# Reading an antibody interface on a VOC domain-containing protein

The target is a VOC domain-containing protein, and the sequence here may be just one domain of it. The binding site spans two helical stretches and nearby loop and strand residues, mixing charged and polar side chains with hydrophobic ones.

Target sequence: MKEAVSPFHLAIPVYNLNTCRTFYRDVLGCEEGRSSDHWVDFNFFGHQLVIHYKPKESKADLHTNPVDGKEVPVPHFGVVLSWDIFHAFAEDLKSKNIEFIIEPYTRFEGLVGEQATMFFYDPSGNALEFKAFKDMNQLFAK

The binder is an antibody Fv, made of heavy chain (HC) and light chain (LC) variable domains.

Starting design: VH: QVQLVQSGAEVKKPGASVKVSCKAFGYTFTDHPIHWVRQAPGQGLEWVGWISAYSGSTNYAQKFQGRVTMTRDTSISTAYMELSRLRSDDTAVYYCARTHSPGFSMFIWGQGTMVTVSS VL: DIQMTQSPSSVSASVGDRVTIACRASESIKELLNWYQQRPGKAPQLLIYAASSLESGVPSRFSGSGSGTDFTLTINSLQPEDFATYYCQQGWLRPFTFGGGTKLEIK

Co-folded model of the target and the binder:
């Protein structure tokens, strides 16, 4: 590629700041940036991720579904990693207490479009997805 | 509110098998793995293993490898632990547990199932 | 495996006393340490997670501190319902392991 892609910026709600801080810093290995009583910045694989504290009661109010935690999932987010970085990261996470929604696995093995993916929640229920393509030219393929 | 309800007490002879059930209430069963922890009478707590309620993948403590099988039935939100070739030192209360929050292994516990192995 | 060492194994105390229980990990577990209370004949109940965060509904007389390998649980102004066994547990690496327990008895 001729030029580096600009870093993405994302802010997400968390319902226990200290718990999510420990998760992103220690479990995912993201370095902290600035912080306050209500938010923490992270270097999230070269992008800026901000976790913003929201009261737990606020989450319940914002889920307008009348029954038992219906869907209003936060958006899924993450990065497309290089093949080797994805697999090293996946092995690191497997040794820890990550509760995978989708355990790391390879799709289309040996074929065009070969890719790996994994899904898990953070402690506040935000969903993360990490992906890798064996051939990065497949990222935007039809 | 989260609740895990376990099957009743069991008395078994050495060499038999036991299967304990754990039914989940108050949350989406497939979002959290089920862990199993045991406690021999007057003793501390010992992690047995866990099962992903989503995928069915398992991880067992080495001590139990080859004797324990964990399964789940997502249609009835129920996890199972089967321990085979029982010995007298398998006498314990067996707890199922769920993590309190995703990404941390801090447990919300079932009421426990007493398994007594006696000749 | 990460060994969790708890001390003391038992302590006698009176209502109103302050009690401190120690837990040491054989290697760093960051802040991923949990404390449980177990009353006789009952399942363990979560008191403190991530070393110092109080579980909802737990009285403020309970507090936790520490990081790395050395952790403490402190109970201020002991109440009759606090006489139980206390366990620490590391949630950092599998297999997840527990301390041997500290039995808190009424004097």
């Amino acid at each position: 590629m001729k030029e580096a892609v600009s870093p993405f910026h994302l802010a997400i709600p968390v319902y226990n700041l200290n718990t999510c801080r420990t998760f992103y810093r220690d479990v995912l290995g993201c370095e902290e940036g600035r912080s306050s009583d209500h938010w923490v910045d992270f270097n999230f694989f070269g992008h800026q991720l901000v976790i913003h504290y929201k009261p737990k009661e606020s989450k319940a109010d914002l889920h307008t579904n009348p029954v038992d935690g219906k869907e209003v999932p936060v958006p899924h987010f993450g990065v497309v990693l290089s093949w080797d970085i994805f697999h090293a990261f996946a092995e690191d996470l497997k040794s820890k207490n990550i509760e995978f929604i989708i355990e790391p696995y390879t799709r289309f093995e040996g074929l065009v479009g070969e890719q790996a993916t994994m899904f898990f929640y953070d402690p506040s229920g935000n969903a993360l997805e990490f992906k890798a393509f064996k051939d990065m030219n497949q990222l935007f393929a039809k | 509110q989260v609740q895990l309800v376990q099957s009743g007490a069991e008395v078994k002879k050495p060499g038999a098998s036991v299967k304990v059930s754990c039914k989940a209430f108050g949350y989406t069963f497939t979002d959290h793995p089920i862990h199993w922890v045991r406690q021999a009478p007057g003793q501390g707590l010992e992690w047995v293993g866990w099962i992903s309620a989503y995928s069915g993948s398992t991880n067992y403590a080495q001590k139990f490898q080859g004797r324990v099988t964990m399964t789940r039935d997502t249609s009835i939100s129920t996890a199972y632990m089967e321990l085979s070739r029982l010995r007298s030192d398998d006498t314990a209360v067996y707890y199922c547990a769920r993590t309190h929050s995703p990404g941390f292994s801090m447990f919300i516990w079932g009421q426990g199932t007493m398994v007594t192995v006696s000749s | 495996d990460i060994q969790m060492t708890q001390s003391p194994s038992s302590v006698s105390a009176s209502v109103g006393d302050r009690v401190t229980i120690a837990c040491r990990a054989s290697e760093s577990i960051k802040e991923l340490l949990n404390w449980y209370q177990q009353r006789p004949g009952k399942a363990p109940q979560l008191l403190i997670y991530a070393a110092s965060s109080l579980e909802s509904g737990v009285p403020s007389r309970f507090s936790g501190s520490g990081s790395g390998t050395d952790f403490t649980l402190t109970i201020n102004s002991l109440q009759p319902e606090d006489f139980a066994t206390y366990y620490c547990q590391q949630g950092w690496l599998r297999p997840f392991t527990f301390g041997g327990g500290t039995k808190l008895e009424i004097k």

Residues are numbered sequentially along each chain, not by an antibody scheme. Every structure and every effect on binding below is computed rather than measured. Each step compares a variant with the parent sequence, meaning the best design up to that point.

## Step 1: LC p.Glu31His

Q: Would LC p.Glu31His be a setback for this binder?

A: Yes, predicted binding worsens. LC Glu31, in CDR-L1, forms a salt bridge with target Arg25. Histidine cannot supply that negative charge, which may matter in this background, but the variant has no reliable modelled position to confirm it. The parent sequence stays.

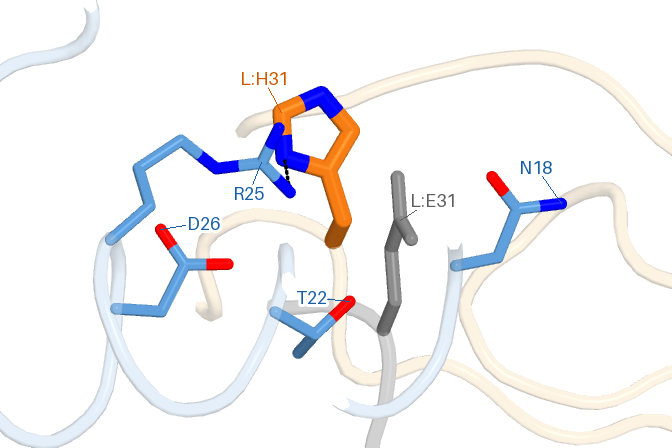
LC p.Glu31His near target Arg25 and Asp26, with the old side chain gray, the new one orange and target residues blue. Dashes in these pictures mark polar contacts in a single prediction; the text counts only contacts that most of the models share.

## Step 2: HC p.Asp31Phe

Q: Would ordering HC p.Asp31Phe give me a better binder than I have now?

A: No, the prediction is a worse binder. HC Asp31, in CDR-H1, only grazes target Tyr121. A phenylalanine could in principle stack against that ring, yet the variant cannot be placed with confidence. The contacts do not explain the loss, and the mutation is dropped.

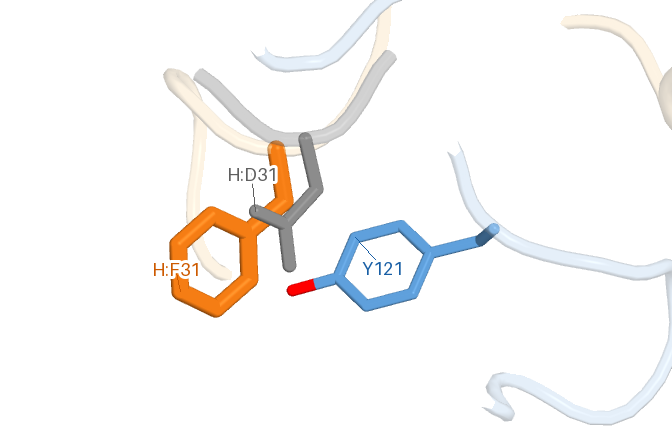
HC p.Asp31Phe laid onto the parent's pose, beside target Tyr121.

## Step 3: HC p.Ser52Lys

Q: Is the HC p.Ser52Lys variant a poorer binder than the parent sequence?

A: Yes, it is modelled as poorer. HC Ser52, in CDR-H2, lightly touches target Glu103, which hydrogen bonds to HC Ser55 and Ser57. Lysine offers a complementary charge, but no dependable complex emerges. Its length may crowd this cluster of small residues. Serine stays.

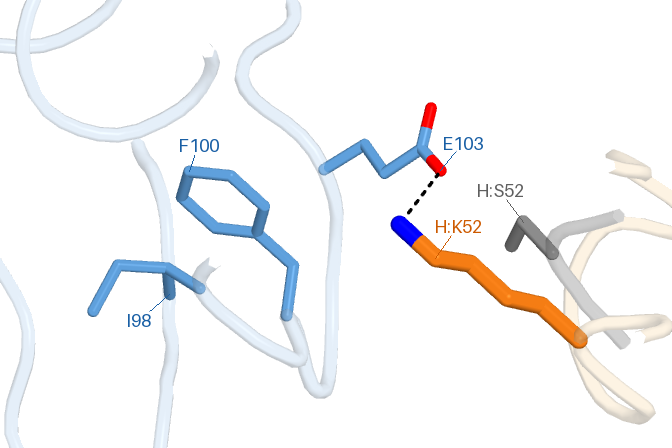
HC p.Ser52Lys with target Ile98, Phe100 and Glu103.

## Step 4: LC p.Tyr49Thr and p.Ser53Thr

Q: Would LC p.Tyr49Thr with LC p.Ser53Thr move this binder backward?

A: Yes, computed binding worsens. The framework residue LC Tyr49 hydrogen bonds to target Asn16, while LC Ser53 in CDR-L2 brushes target Asn18. The variant's placement is uncertain. Threonine probably lacks the reach of tyrosine, though neither mutation can be blamed individually. Both are discarded.

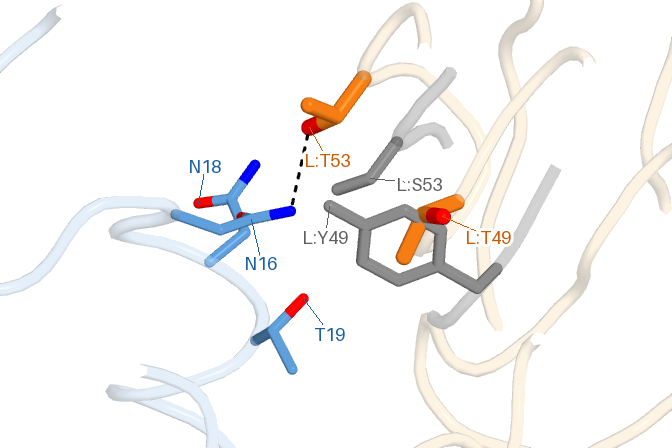
LC p.Tyr49Thr and p.Ser53Thr with target Asn16, Asn18 and Thr19.

## Step 5: HC p.Gly103Tyr and LC p.Trp92Ser

Q: Would ordering HC p.Gly103Tyr plus LC p.Trp92Ser get me a better binder?

A: No, a worse one is expected. HC Gly103, in CDR-H3, hydrogen bonds through its backbone to target Asn97, and LC Trp92, in CDR-L3, rests against target Asp26 and Lys96. The variant yields no trustworthy arrangement. Added bulk at the glycine, lost bulk at the tryptophan, or both could be responsible. Neither is kept.

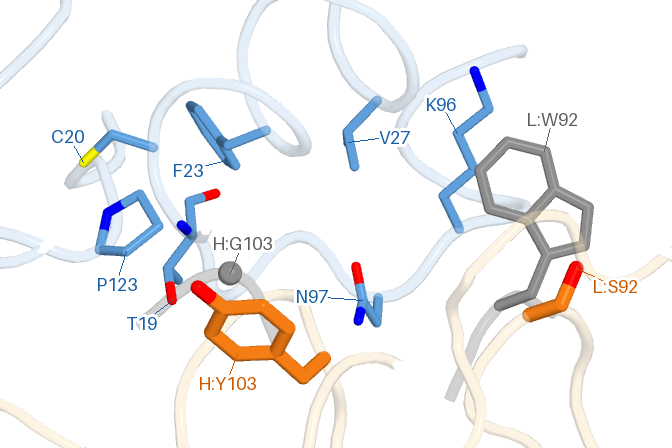
HC p.Gly103Tyr and LC p.Trp92Ser laid onto the parent's pose, with target Phe23, Val27, Lys96 and Asn97.

## Step 6: LC p.Trp92Ala

Q: Is LC p.Trp92Ala a poorer binder than the parent sequence?

A: Yes, it is predicted to be poorer. This time the tryptophan changes alone. Although the resulting binding mode is unclear, a methyl group seems unlikely to replace a broad ring lying against target Asp26 and Lys96. Tryptophan stays.

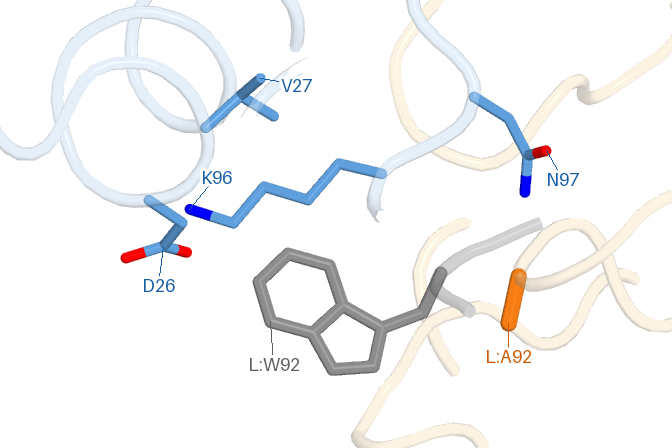
LC p.Trp92Ala with target Asp26, Val27, Lys96 and Asn97.

## Step 7: LC p.Leu93Glu

Q: Would LC p.Leu93Glu set this binder back?

A: Yes, modelled binding worsens. LC Leu93, in CDR-L3, sits against target Ser95 and Lys96. Glutamate looks like a partner for that lysine, but the variant finds no convincing fit. One possibility is repulsion from target Asp92 on the same stretch. The mutation is set aside.

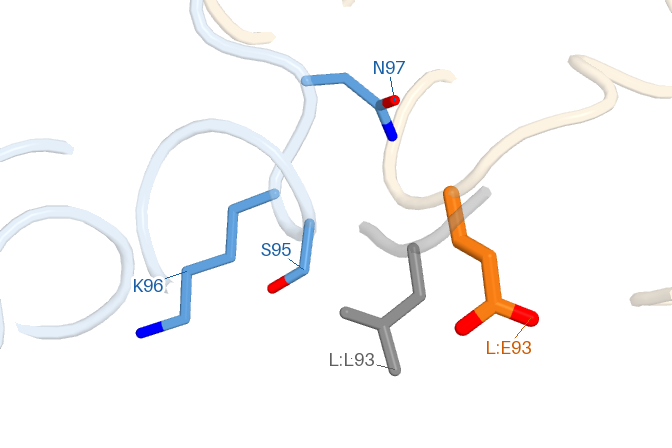
LC p.Leu93Glu with target Ser95, Lys96 and Asn97.

## Step 8: HC p.Pro102Leu

Q: Would ordering HC p.Pro102Leu improve on the binder I have?

A: No, it is computed to bind worse. HC Pro102, in CDR-H3, nestles against target Tyr121 and Pro123. Leucine is also hydrophobic, but leaves the complex poorly defined. Proline restricts the backbone, so it may be shaping the loop as well as touching the target. It remains in place.

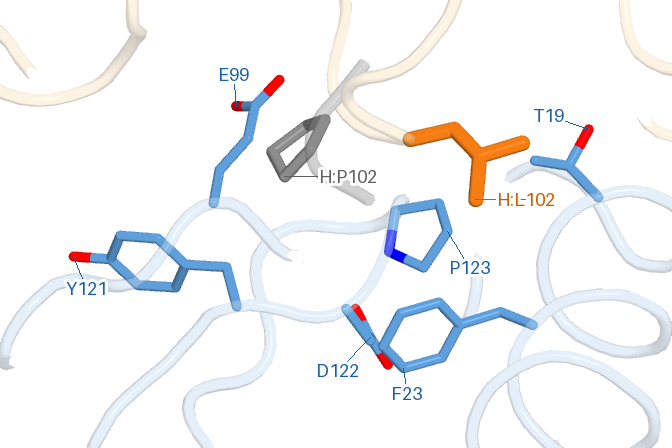
HC p.Pro102Leu laid onto the parent's pose, with target Glu99, Tyr121 and Pro123.

## Step 9: HC p.Phe104Leu

Q: Is the HC p.Phe104Leu variant a poorer binder than the parent sequence?

A: No, it is predicted to be a better binder. HC Phe104, in CDR-H3, contacts target Thr19, Thr22 and Pro123. Leucine keeps Thr19 and Pro123, while HC Ser101 loses its hydrogen bond to the backbone of target Pro123.

Those contacts alone do not explain a gain. A smaller, branched hydrophobic side chain may simply fit this space more comfortably than a rigid ring. The mutation joins the parent sequence.

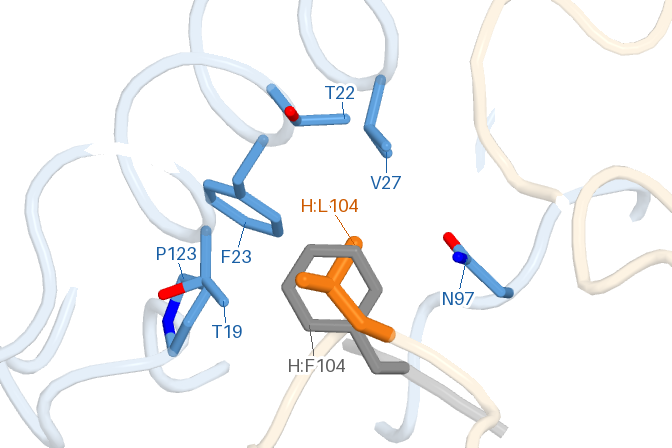
HC p.Phe104Leu with target Thr19, Thr22, Phe23 and Pro123.

## Step 10: LC p.Leu93Arg

Q: Would LC p.Leu93Arg be a move backward?

A: No, predicted binding moves forward. Where leucine only leans on target Ser95 and Lys96, arginine forms a salt bridge with target Asp92 and a hydrogen bond to Ser95. It still lies against Lys96, bringing like charges close together.

The new polar contacts apparently outweigh that repulsion. Together with the glutamate result, this suggests that Asp92 sets the charge preference here. Arginine is carried forward.

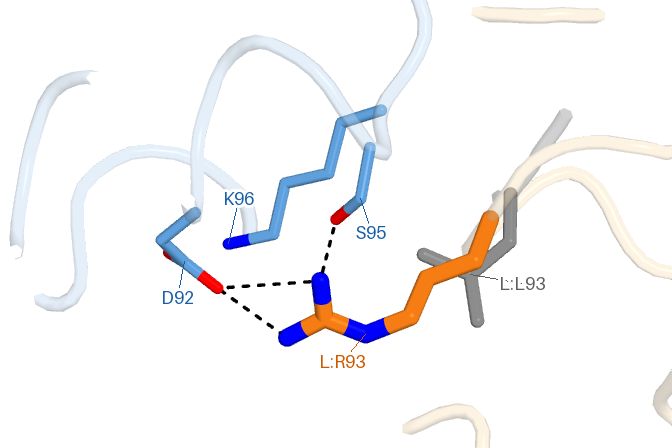
LC p.Leu93Arg with target Asp92, Ser95 and Lys96.

## Step 11: HC p.Pro33Asn and LC p.Glu31His

Q: Would ordering HC p.Pro33Asn with LC p.Glu31His give me a better binder?

A: Yes, a better binder is expected. HC Pro33, in CDR-H1, rests on target Glu99. Asparagine keeps that contact and adds a hydrogen bond to target Asn97 and a backbone hydrogen bond to Glu99. LC Glu31 pairs with target Arg25 but sits near the like charge of target Asp26. Histidine gives up the salt bridge, lies against both residues and hydrogen bonds to Asp26.

Elsewhere, HC His35 gains a hydrogen bond to target Asn97, HC Trp50 settles against that same residue, and HC Tyr54 meets target Ile101. HC Ser105 loses its contact with Asn97, LC Arg93 its packing against target Lys96, and LC Arg94 its bond to that lysine's backbone.

The same histidine fares worse alone in step 1, so its effect may depend on context, or the asparagine may compensate for it. No variant separates them in this background. Both enter the parent sequence.

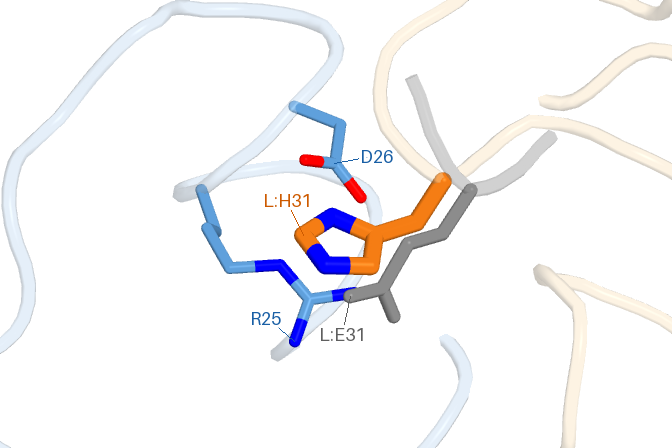
LC p.Glu31His with target Arg25 and Asp26.

## Step 12: HC p.Tyr54Arg

Q: Is HC p.Tyr54Arg a poorer binder than the parent sequence?

A: No, it is modelled as about equivalent. At this CDR-H2 position, tyrosine and arginine both lie against target Ile101, suggesting that arginine's long side chain can stand in for the ring. HC Ser105 gains a hydrogen bond to target Asn97 as the HC Leu104 backbone loses one, and LC Arg93 regains its packing against target Lys96. With no clear advantage, the mutation is left out.

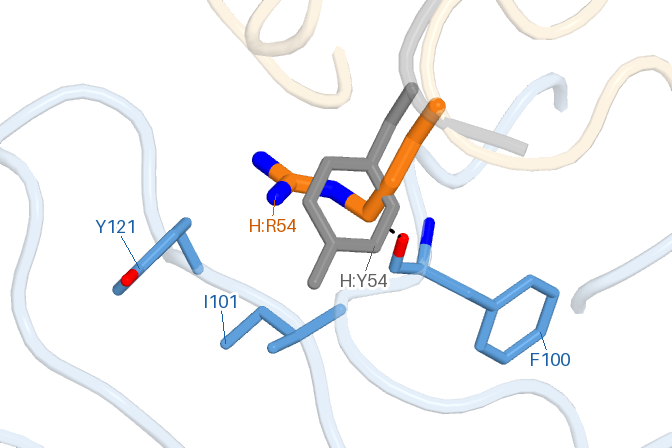
HC p.Tyr54Arg with target Phe100, Ile101 and Tyr121.

## Step 13: HC p.His32Arg

Q: Would HC p.His32Arg take this binder backward?

A: No, the prediction is more like standing still. Both residues only skim target Glu99 from CDR-H1, and arginine makes no salt bridge, which may be why its charge brings little. LC Leu32 picks up packing against target Val27, and LC Arg93 against target Lys96, without evident benefit. The parent sequence is unchanged.

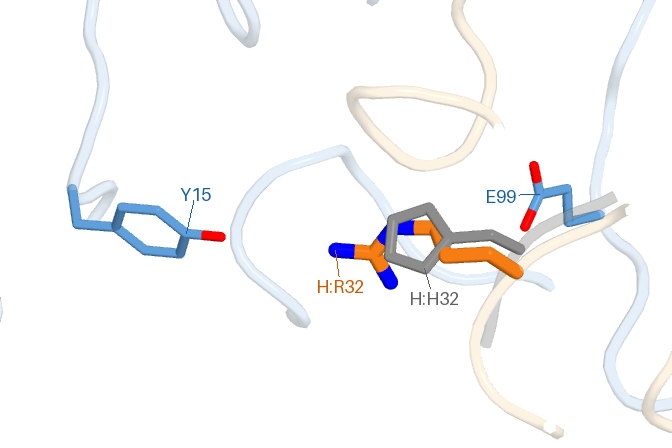
HC p.His32Arg with target Tyr15 and Glu99.

## Step 14: HC p.Pro102Phe and LC p.Leu32Asn

Q: Would ordering HC p.Pro102Phe with LC p.Leu32Asn give me a better binder than I have now?

A: No, the prediction is a far worse binder. HC Pro102 now rests on target Pro123, whereas phenylalanine spreads across target Glu99, Tyr121, Pro123 and Gly125. In CDR-L1, LC Leu32 presses against target Asp26, while asparagine hardly reaches target Thr22 or Asp26.

HC Ser101 gains contact with target Pro123, and target Asp26 gains packing from LC Trp92 and a backbone hydrogen bond from LC His31. However, HC Asn33 loses its backbone bond to target Glu99, and HC His35 and Trp50 lose their holds on target Asn97. The new contacts may come at the expense of a more valuable network, although the damage cannot be assigned to either mutation. Both are rejected.

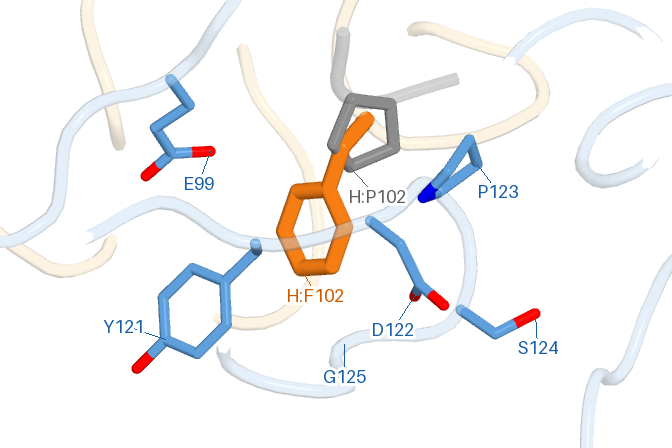
HC p.Pro102Phe with target Glu99, Tyr121, Pro123 and Gly125.

## The best design in the series

The step 11 variant ranks highest, carrying HC p.Pro33Asn, HC p.Phe104Leu, LC p.Glu31His and LC p.Leu93Arg. Its predicted binding is far better than the starting design's, and its interface is modelled with confidence.

Final sequence: VH: QVQLVQSGAEVKKPGASVKVSCKAFGYTFTDHNIHWVRQAPGQGLEWVGWISAYSGSTNYAQKFQGRVTMTRDTSISTAYMELSRLRSDDTAVYYCARTHSPGLSMFIWGQGTMVTVSS VL: DIQMTQSPSSVSASVGDRVTIACRASESIKHLLNWYQQRPGKAPQLLIYAASSLESGVPSRFSGSGSGTDFTLTINSLQPEDFATYYCQQGWRRPFTFGGGTKLEIK

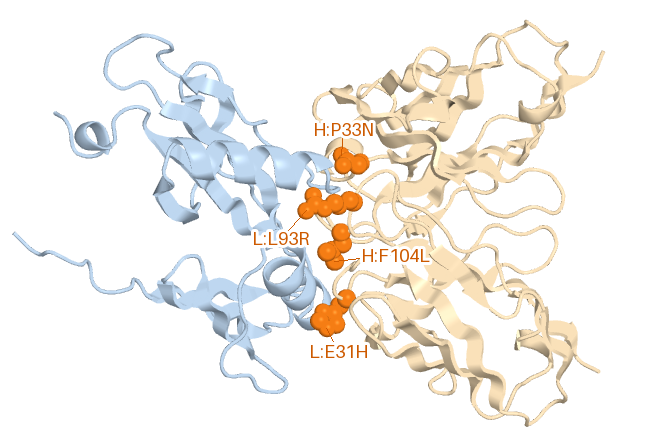
The whole final complex, with the target pale blue, the binder pale orange and side chains that differ from the start as orange spheres.

## What this target wants from a binder

The predictions favor a polar network around target Asn97 and Glu99. In the best design, HC Asn33, His35 and Thr99 supply hydrogen bonds, while the rings of HC Trp50 and LC Phe96 lie against Asn97. HC position 104 favors leucine over phenylalanine, and in the final model it meets target Thr19, Thr22, Phe23 and Pro123.

On the light chain, the models favor a large aromatic at position 92 beside target Lys96, and a long, positive side chain at 93 reaching target Asp92 and Ser95. LC His31 meets target Arg25 and Asp26, but is supported only alongside HC Asn33. Arginine is tolerated at HC positions 32 and 54 without a predicted gain.

The predictions argue against glutamate at LC 93, alanine at LC 92, phenylalanine at HC 31, lysine at HC 52 and replacing HC Pro102. They also favor keeping HC Gly103 and LC Leu32, Tyr49 and Ser53, though that evidence comes only from paired mutations.